# Reading the interface of a minibinder against Orf147a

Our target is the Orf147a protein from Solanum, possibly just one domain of it: MRGDREKVEWRKLIWSNYGAPKWLFILYLALNRRLSTKDRMAKWGVTSNLTCPLCQVEDEDIDHLFFACMFTAGIWKKLLAWQGIQRTGGKWHEEVQWVTTHMKSNTSKANVYRMVMAGTIYHVWIERNNRIFQFKQRNEEFMIRHIIRDVHGRGTHYGKIGNRLQELNVYP

And here is the 81-residue minibinder we start from: NELEEVLEELLEFIKDPDDKEFFKMFAKYFIKKGMPPSLIKKLEKLISKIEEAEDDEEIEKVEAEFLMDPDFYKELIEFLS

Backbone model:
């Protein structure tokens, strides 16, 4: 997805985002489909094991990780509900299209959405790597609470989104 | 310093304006945080392989191999943490 028109449509997701630099780094790799998902690693002969380490049921590619996987879909659905958004996540292209269509403005709601999305993608990718390379794992509930804590912790530095984050202190 | 020189060399190979702007943002972050020598050496190796490449297809292959290195991801995650 490196055509000029597509980058123009999701440019704001990177350049107007209060997420941590490390969140935006992983998000940028995901947007350009440069994450080392197992389908890509297998294409280059790096692995023969395609099984997603998060759900241990289906083969891993970027559409699976974000957010067709039952583990990541559960996380994303609850983080959407936390923001008052009633939708089920789709495949990666659908999620990028949705955010660039519905959350492109400079409102506090849109900024928090883009920030939470970046944080979610980062923490999902870190958890996936921790299971593969460090043999450590955390469950869905831990992941959700960790992402919310990180968003709040970082968001306190930005007055523009502070009021919206205070409205979001209720997690089911 | 050594990290700044490595990052400036990588920047010269980036032609897409959005990729260049993105890289500049992360270069500032990496310089401020202080990248470990082992990661700097991996970046130097990447530059050397890009310089040896004869065409854009070879450059793309070199970049893909670099980005898919499990040791690179492990070190990068530890650095970013």
């Amino acid at each position: 997805m490196r055509g000029d028109r597509e980058k123009v449509e999701w440019r704001k997701l990177i350049w107007s985002n209060y997420g941590a630099p490390k969140w935006l780094f992983i998000l940028y790799l995901a947007l350009n489909r440069r994450l080392s998902t197992k389908d890509r690693m297998a294409k280059w002969g790096v692995t023969s094991n395609l099984t997603c380490p998060l759900c241990q049921v289906e083969d891993e590619d970027i559409d699976h990780l974000f957010f067709a996987c039952m583990f990541t879909a559960g996380i994303w659905k609850k983080l959407l509900a936390w923001q008052g958004i009633q939708r089920t996540g789709g495949k990666w292209h659908e999620e990028v299209q949705w955010v660039t269509t519905h959350m492109k403005s400079n409102t506090s709601k849109a900024n928090v959405y883009r920030m939470v999305m970046a944080g979610t993608i980062y923490h999902v990718w870190i958890e996936r790597n921790n299971r593969i390379f460090q043999f450590k794992q955390r469950n869905e509930e831990f992941m959700i609470r960790h992402i919310i804590r990180d968003v709040h912790g970082r968001g306190t530095h930005y007055g523009k989104i502070g009021n919206r984050l205070q409205e979001l202190n209720v997690y089911p | 310093n050594e990290l700044e020189e490595v990052l400036e060399e990588l920047l010269e190979f980036i032609k897409d304006p959005d990729d260049k702007e993105f890289f500049k943002m992360f270069a500032k972050y990496f310089i401020k945080k202080g990248m470990p020598p082992s990661l700097i050496k991996k970046l130097e190796k990447l530059i050397s392989k890009i310089e040896e490449a004869e065409d854009d297809e070879e450059i793309e292959k070199v970049e893909a191999e670099f980005l898919m290195d499990p040791d690179f991801y492990k070190e990068l995650i530890e650095f970013l943490s």

The site is mostly helical. In one part, the target offers Lys7 and Arg11 beside a hydrophobic surface that includes Trp15, Pro21, Leu24, Phe25 and Tyr28. This faces the binder's helix 2 and the loop before it. In the other part, the target's Arg34, Ser36, Arg40, Met41, Trp44, Ile126 and Phe133 lie toward the binder's helices 4 and 5.

All the structures and outcomes that follow are computed, and none has been measured. We compare each variant with the parent, meaning the best design so far.

## 1. M68I

We begin with M68I, which is predicted to be harmless but no improvement. In helix 4, the binder's Met68 lies against the target's Ser36, Arg40, Met41 and Trp44. The shorter, branched isoleucine keeps only Met41 and picks up Val46. This spot apparently accepts more than one hydrophobic shape. We keep the parent.

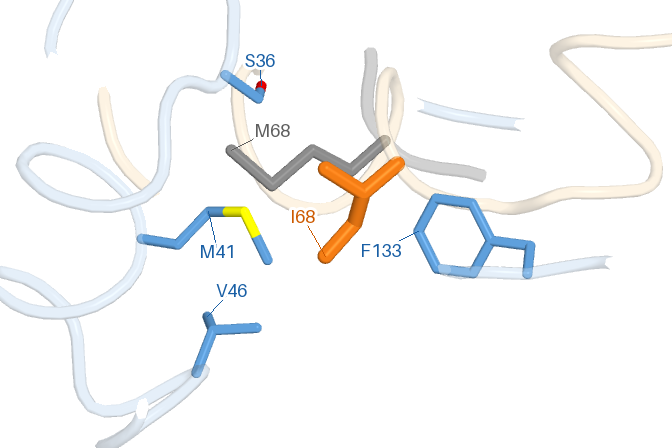
M68I near the target's Ser36, Met41, Val46 and Phe133, with the old binder laid onto the new pose, the old side chain gray, the new one orange and target residues blue. Here and below, any dashes link polar atoms that lie close in one sampled model; the text goes by what most predictions agree on, which may be fewer bonds.

## 2. F22R/L67A

The pair F22R/L67A ranks worse, and the variant cannot be placed reliably on the target. In the parent, Phe22 of helix 2 nestles among the target's Ile14, Trp15, Phe25 and Tyr28, while Leu67 of helix 4 hydrogen-bonds to the target's Ser36 through the backbone. Alanine could still make a backbone bond, so suspicion falls on putting charged arginine into a greasy patch. With both edits made together, that remains an inference. Neither is kept.

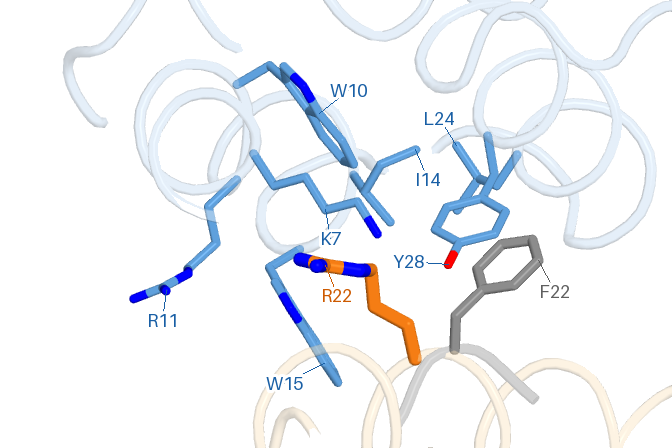
F22R with the target's Lys7, Trp10, Arg11, Ile14, Trp15, Leu24 and Tyr28.

## 3. D16P

D16P is predicted to weaken binding severely. The binder's Asp16, in the loop before helix 2, forms a salt bridge with the target's Lys7. With proline, the modelled complex becomes too uncertain to read. Proline both removes the charge and constrains the backbone, and either could be responsible. Asp16 stays.

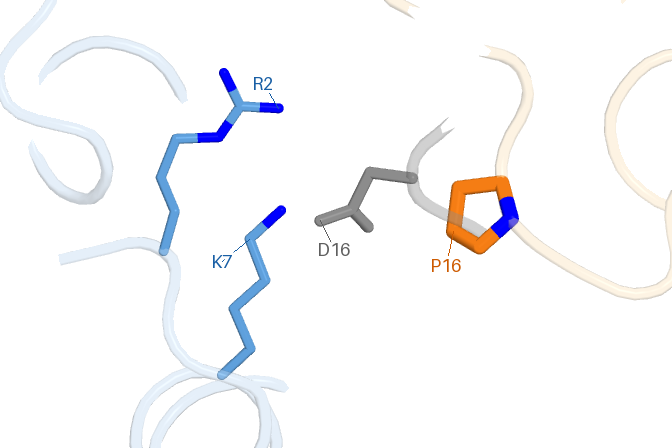
D16P near the target's Arg2 and Lys7, with the variant laid onto the earlier design's pose.

## 4. D19F/F26R

For D19F/F26R, the predicted effect is strongly negative, and no trustworthy arrangement emerges. Both positions are in helix 2. The parent's Asp19 pairs with the target's Lys7 and hydrogen-bonds to its Tyr28, while Phe26 covers the target's Pro21, Leu24 and Phe25. So we have put a nonpolar ring where a charge was satisfied, and a charge where a ring was packed. Either mismatch could explain the result, and both edits are dropped.

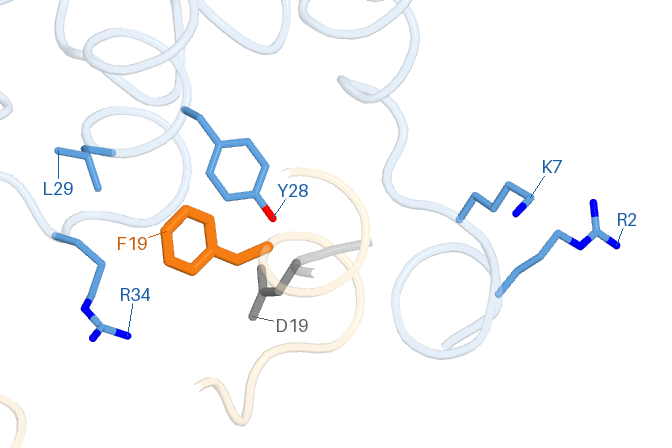
D19F with the target's Arg2, Lys7, Tyr28, Leu29 and Arg34.

## 5. M25F

M25F is predicted to strengthen binding. The binder's Met25, in helix 2, rests on the target's Trp15, and phenylalanine keeps that partner. A flat, less flexible ring plausibly suits the tryptophan better than a mobile methionine does. Farther away, the binder's Met68 also reaches the target's Val46. This variant becomes the parent.

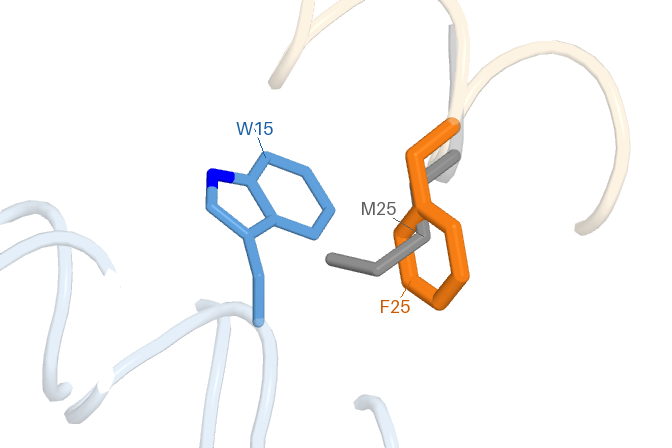
M25F beside the target's Trp15.

## 6. P70L

P70L ranks about level with the parent. Proline and leucine at this helix 5 position both touch the target's Phe133, so one nonpolar contact replaces another. Elsewhere, the binder's Glu60 gains a salt bridge to the target's Arg40, and its Tyr73 loses the target's Trp125. These shifts bring no net benefit, and Pro70 remains.

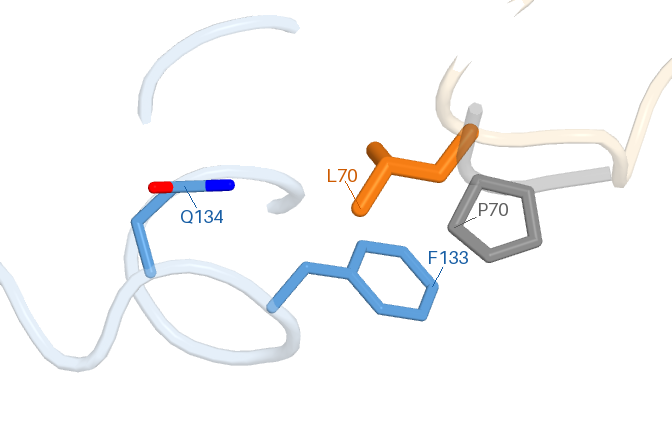
P70L with the target's Phe133 and Gln134.

## 7. L67N/L80F

L67N/L80F is predicted to impair binding. In helix 4, Leu67 only grazes the target's Arg34 and Ser36, and asparagine grazes just Ser36. At the end of helix 5, Leu80 lies on the target's Lys22, and phenylalanine adds Pro21. The binder's Tyr73 loses the target's Trp125, but that also happened with P70L at no cost. The contacts do not really explain the decline, and we cannot assign it to either edit. Both are set aside.

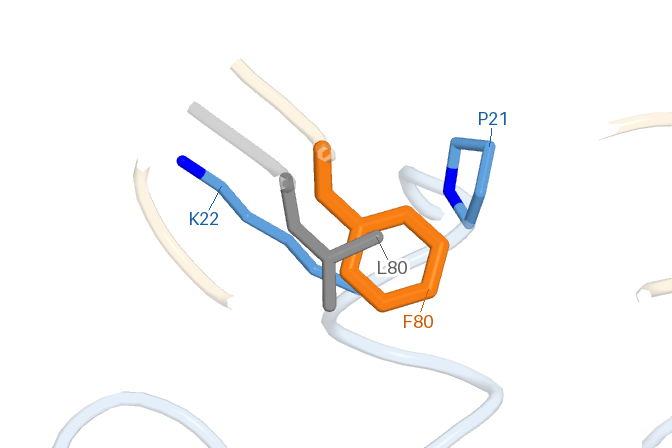
L80F with the target's Pro21 and Lys22.

## 8. A64L

With A64L, the predicted effect is neutral. The binder's Ala64, in helix 4, touches the target's Trp44, and leucine extends to Ser36 and Arg40 as well. The binder's Glu60 pairs with that arginine, while Met68 loses its contact with the serine. There seems to be room here, but filling it with hydrocarbon earns nothing. The parent stands.

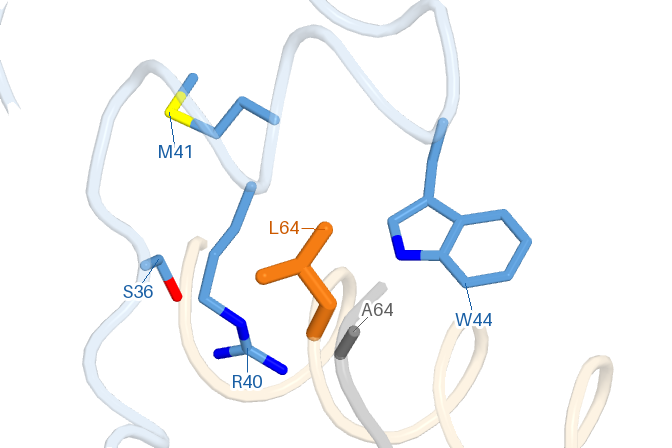
A64L with the target's Ser36, Arg40, Met41 and Trp44.

## 9. E21W

E21W is predicted to be harmless, without helping. Glu21, in helix 2, makes a salt bridge with the target's Arg11 and leans on its Trp15. Tryptophan keeps only the Trp15 contact. The binder's neighbours adjust: Asp18 and Phe22 settle against the target's Arg11, while the binder's Phe25 comes off Trp15. The salt bridge from position 21 therefore looks dispensable. We do not carry the edit forward.

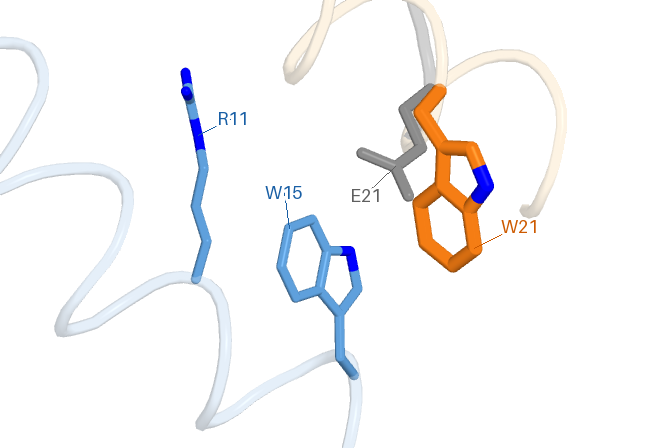
E21W with the target's Arg11 and Trp15.

## 10. E21K/Y73Q

E21K/Y73Q ranks far better than the parent. In helix 2, Lys21 gives up the glutamate's salt bridge to the target's Arg11 but still lies along Trp15. In helix 5, Tyr73 touched the target's Trp125, whereas glutamine sits among its Ser36, Met41 and Phe133. Nearby, the binder's Pro70 gains the target's Val46 and Ile77 gains Asn129, although Leu80 leaves the target's Lys22.

Perhaps the slimmer glutamine lets helix 5 seat better, or perhaps lysine's chain and charge suit the tryptophan ring. We cannot separate these contributions, and both edits pass into the new parent.

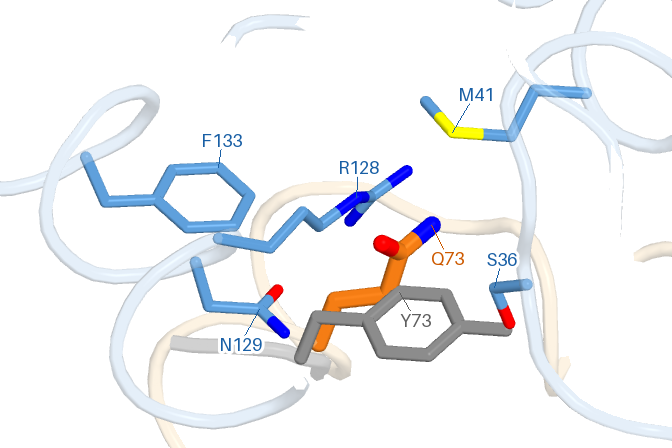
Y73Q with the target's Ser36, Met41, Arg128, Asn129 and Phe133, the old binder laid onto the new pose.

## 11. I77L/E78D

I77L/E78D leaves predicted binding essentially unchanged. Both edits are conservative ones in helix 5. Leu77 keeps isoleucine's contacts with the target's Ile126 and Asn129 and adds Phe133. Asp78 hydrogen-bonds to the target's Gln134, which glutamate merely brushed. Notice that added contacts need not mean a better design. We stay with the parent.

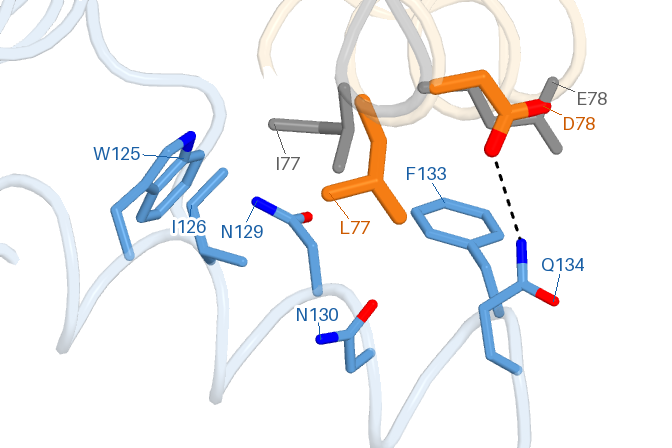
I77L/E78D with the target's Trp125, Ile126, Asn129, Asn130, Phe133 and Gln134.

## 12. A64R/E78L

A64R/E78L ranks much the same as the parent. Arg64 in helix 4 touches the target's Trp44, just as alanine did, and Leu78 in helix 5 hardly reaches the target's Gln134, just like glutamate. Small gains and losses are scattered elsewhere, including loss of the backbone bond between the binder's Leu67 and the target's Ser36. Neither new side chain finds a new partner, which may be why so little changes. Neither is retained.

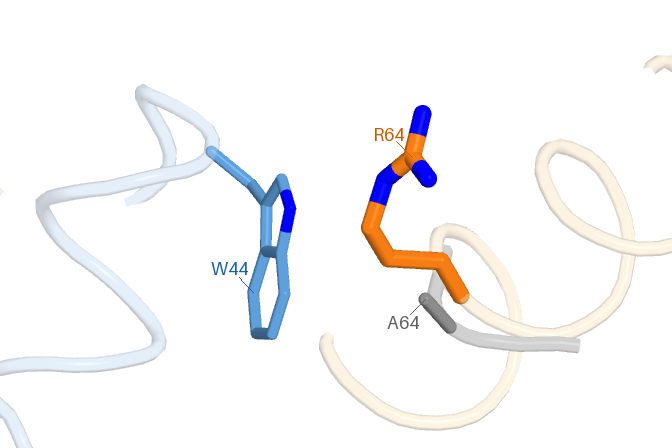
A64R beside the target's Trp44.

## 13. F22E/F26N

F22E/F26N is predicted to be very harmful, leaving no dependable model of the complex. In the parent, these helix 2 rings together cover the target's Trp15, Pro21, Leu24, Phe25 and Tyr28. Glutamate and asparagine are smaller and prefer water, so they probably cannot stand in for that packing. Every variant that made either position polar has ranked worse, though always with a second edit present. The phenylalanines stay.

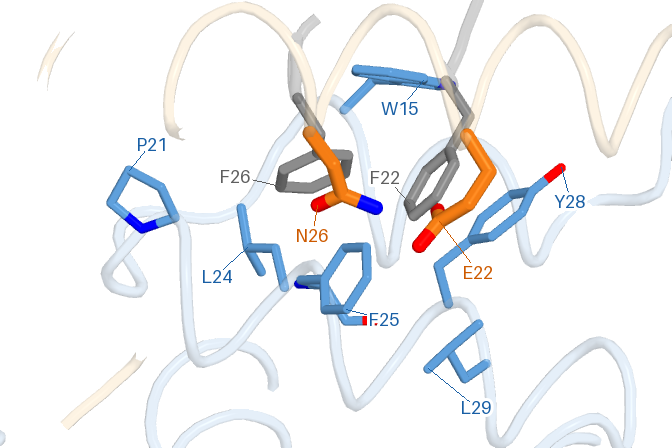
F22E/F26N with the target's Trp15, Pro21, Leu24, Phe25, Tyr28 and Leu29, the variant laid onto the earlier design's pose.

## 14. Q73I/L80I

The predicted effect of Q73I/L80I, both in helix 5, is negligible. Ile73 meets the same target residues as glutamine: Ser36, Met41 and Phe133. Ile80 trades leucine's contact with the target's Phe25 for Ile26, Tyr122 and Ile126, and preserves the backbone hydrogen bond to Tyr122. This hints that fit matters more than polarity at position 73, unless the two edits offset each other. The parent is unchanged.

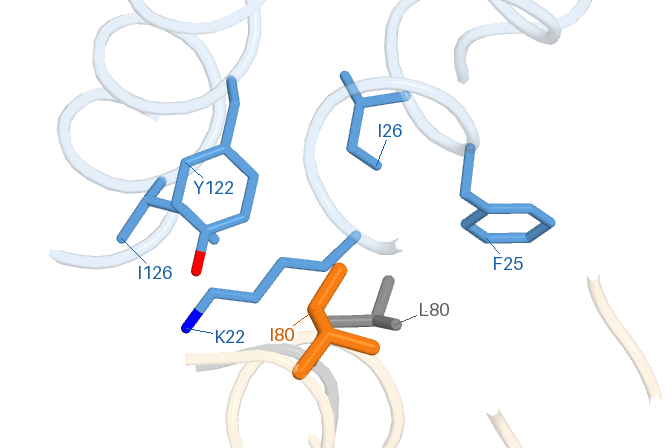
L80I with the target's Lys22, Phe25, Ile26, Tyr122 and Ile126.

## 15. A64D

A64D is predicted to improve binding. Like alanine, the aspartate in helix 4 touches the target's Trp44, but it also forms salt bridges with the target's Arg34 and Arg40. The binder's Leu67 loses its backbone bond to the target's Ser36, while helix 2 gains packing against the target's Arg11 and Pro21. Leucine and arginine at position 64 brought no gain in their variants, so the likely advantage is a negative charge within reach of those arginines. We keep this edit.

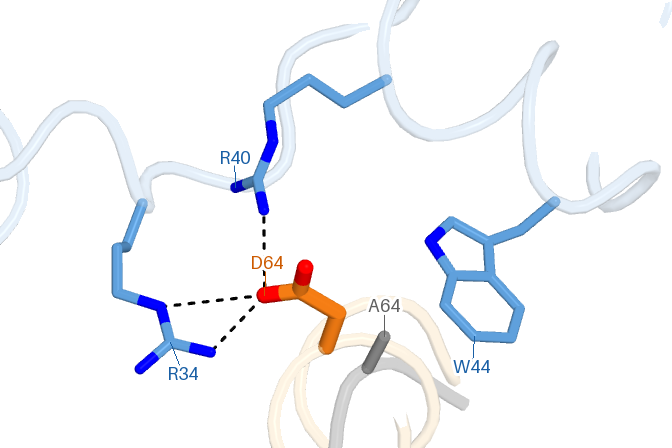
A64D with the target's Arg34, Arg40 and Trp44.

## What the predictions favor

The best design overall carries E21K/M25F/A64D/Y73Q. It ranks far better than the start, and its interface is modelled with confidence.

Here is its sequence: NELEEVLEELLEFIKDPDDKKFFKFFAKYFIKKGMPPSLIKKLEKLISKIEEAEDDEEIEKVEDEFLMDPDFQKELIEFLS

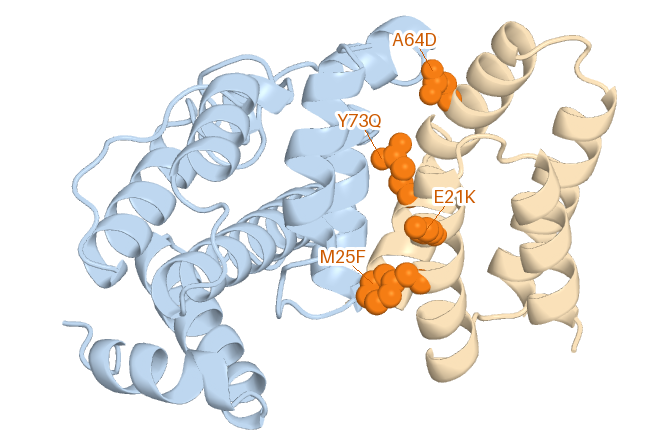
The whole final complex, with the target pale blue, the binder pale orange and side chains that differ from the start as orange spheres.

The predictions favor an aromatic face on the binder's helix 2, with Phe22, Phe25 and Phe26 spread over the target's hydrophobic surface from Trp15 to Tyr28. They favor acids where target charges are in reach: the binder's Asp16 and Asp19 at Lys7, Asp18 at Arg11, and Asp64 at Arg34 and Arg40. Binder position 21 need not be acidic, and lysine there is favored together with glutamine at 73, which fits among the target's Ser36, Met41 and Phe133.

Nonpolar side chains at binder positions 68, 70, 77 and 80 complete the modelled interface and tolerate some changes of shape, while position 78 seems to matter little. Avoid proline at 16. On the evidence of paired edits, also avoid charged or polar residues at 22 and 26, a ring in place of Asp19, and Asn67 combined with Phe80. Extra bulk alone is not predicted to help, so look for a side chain whose chemistry matches the target residue it faces.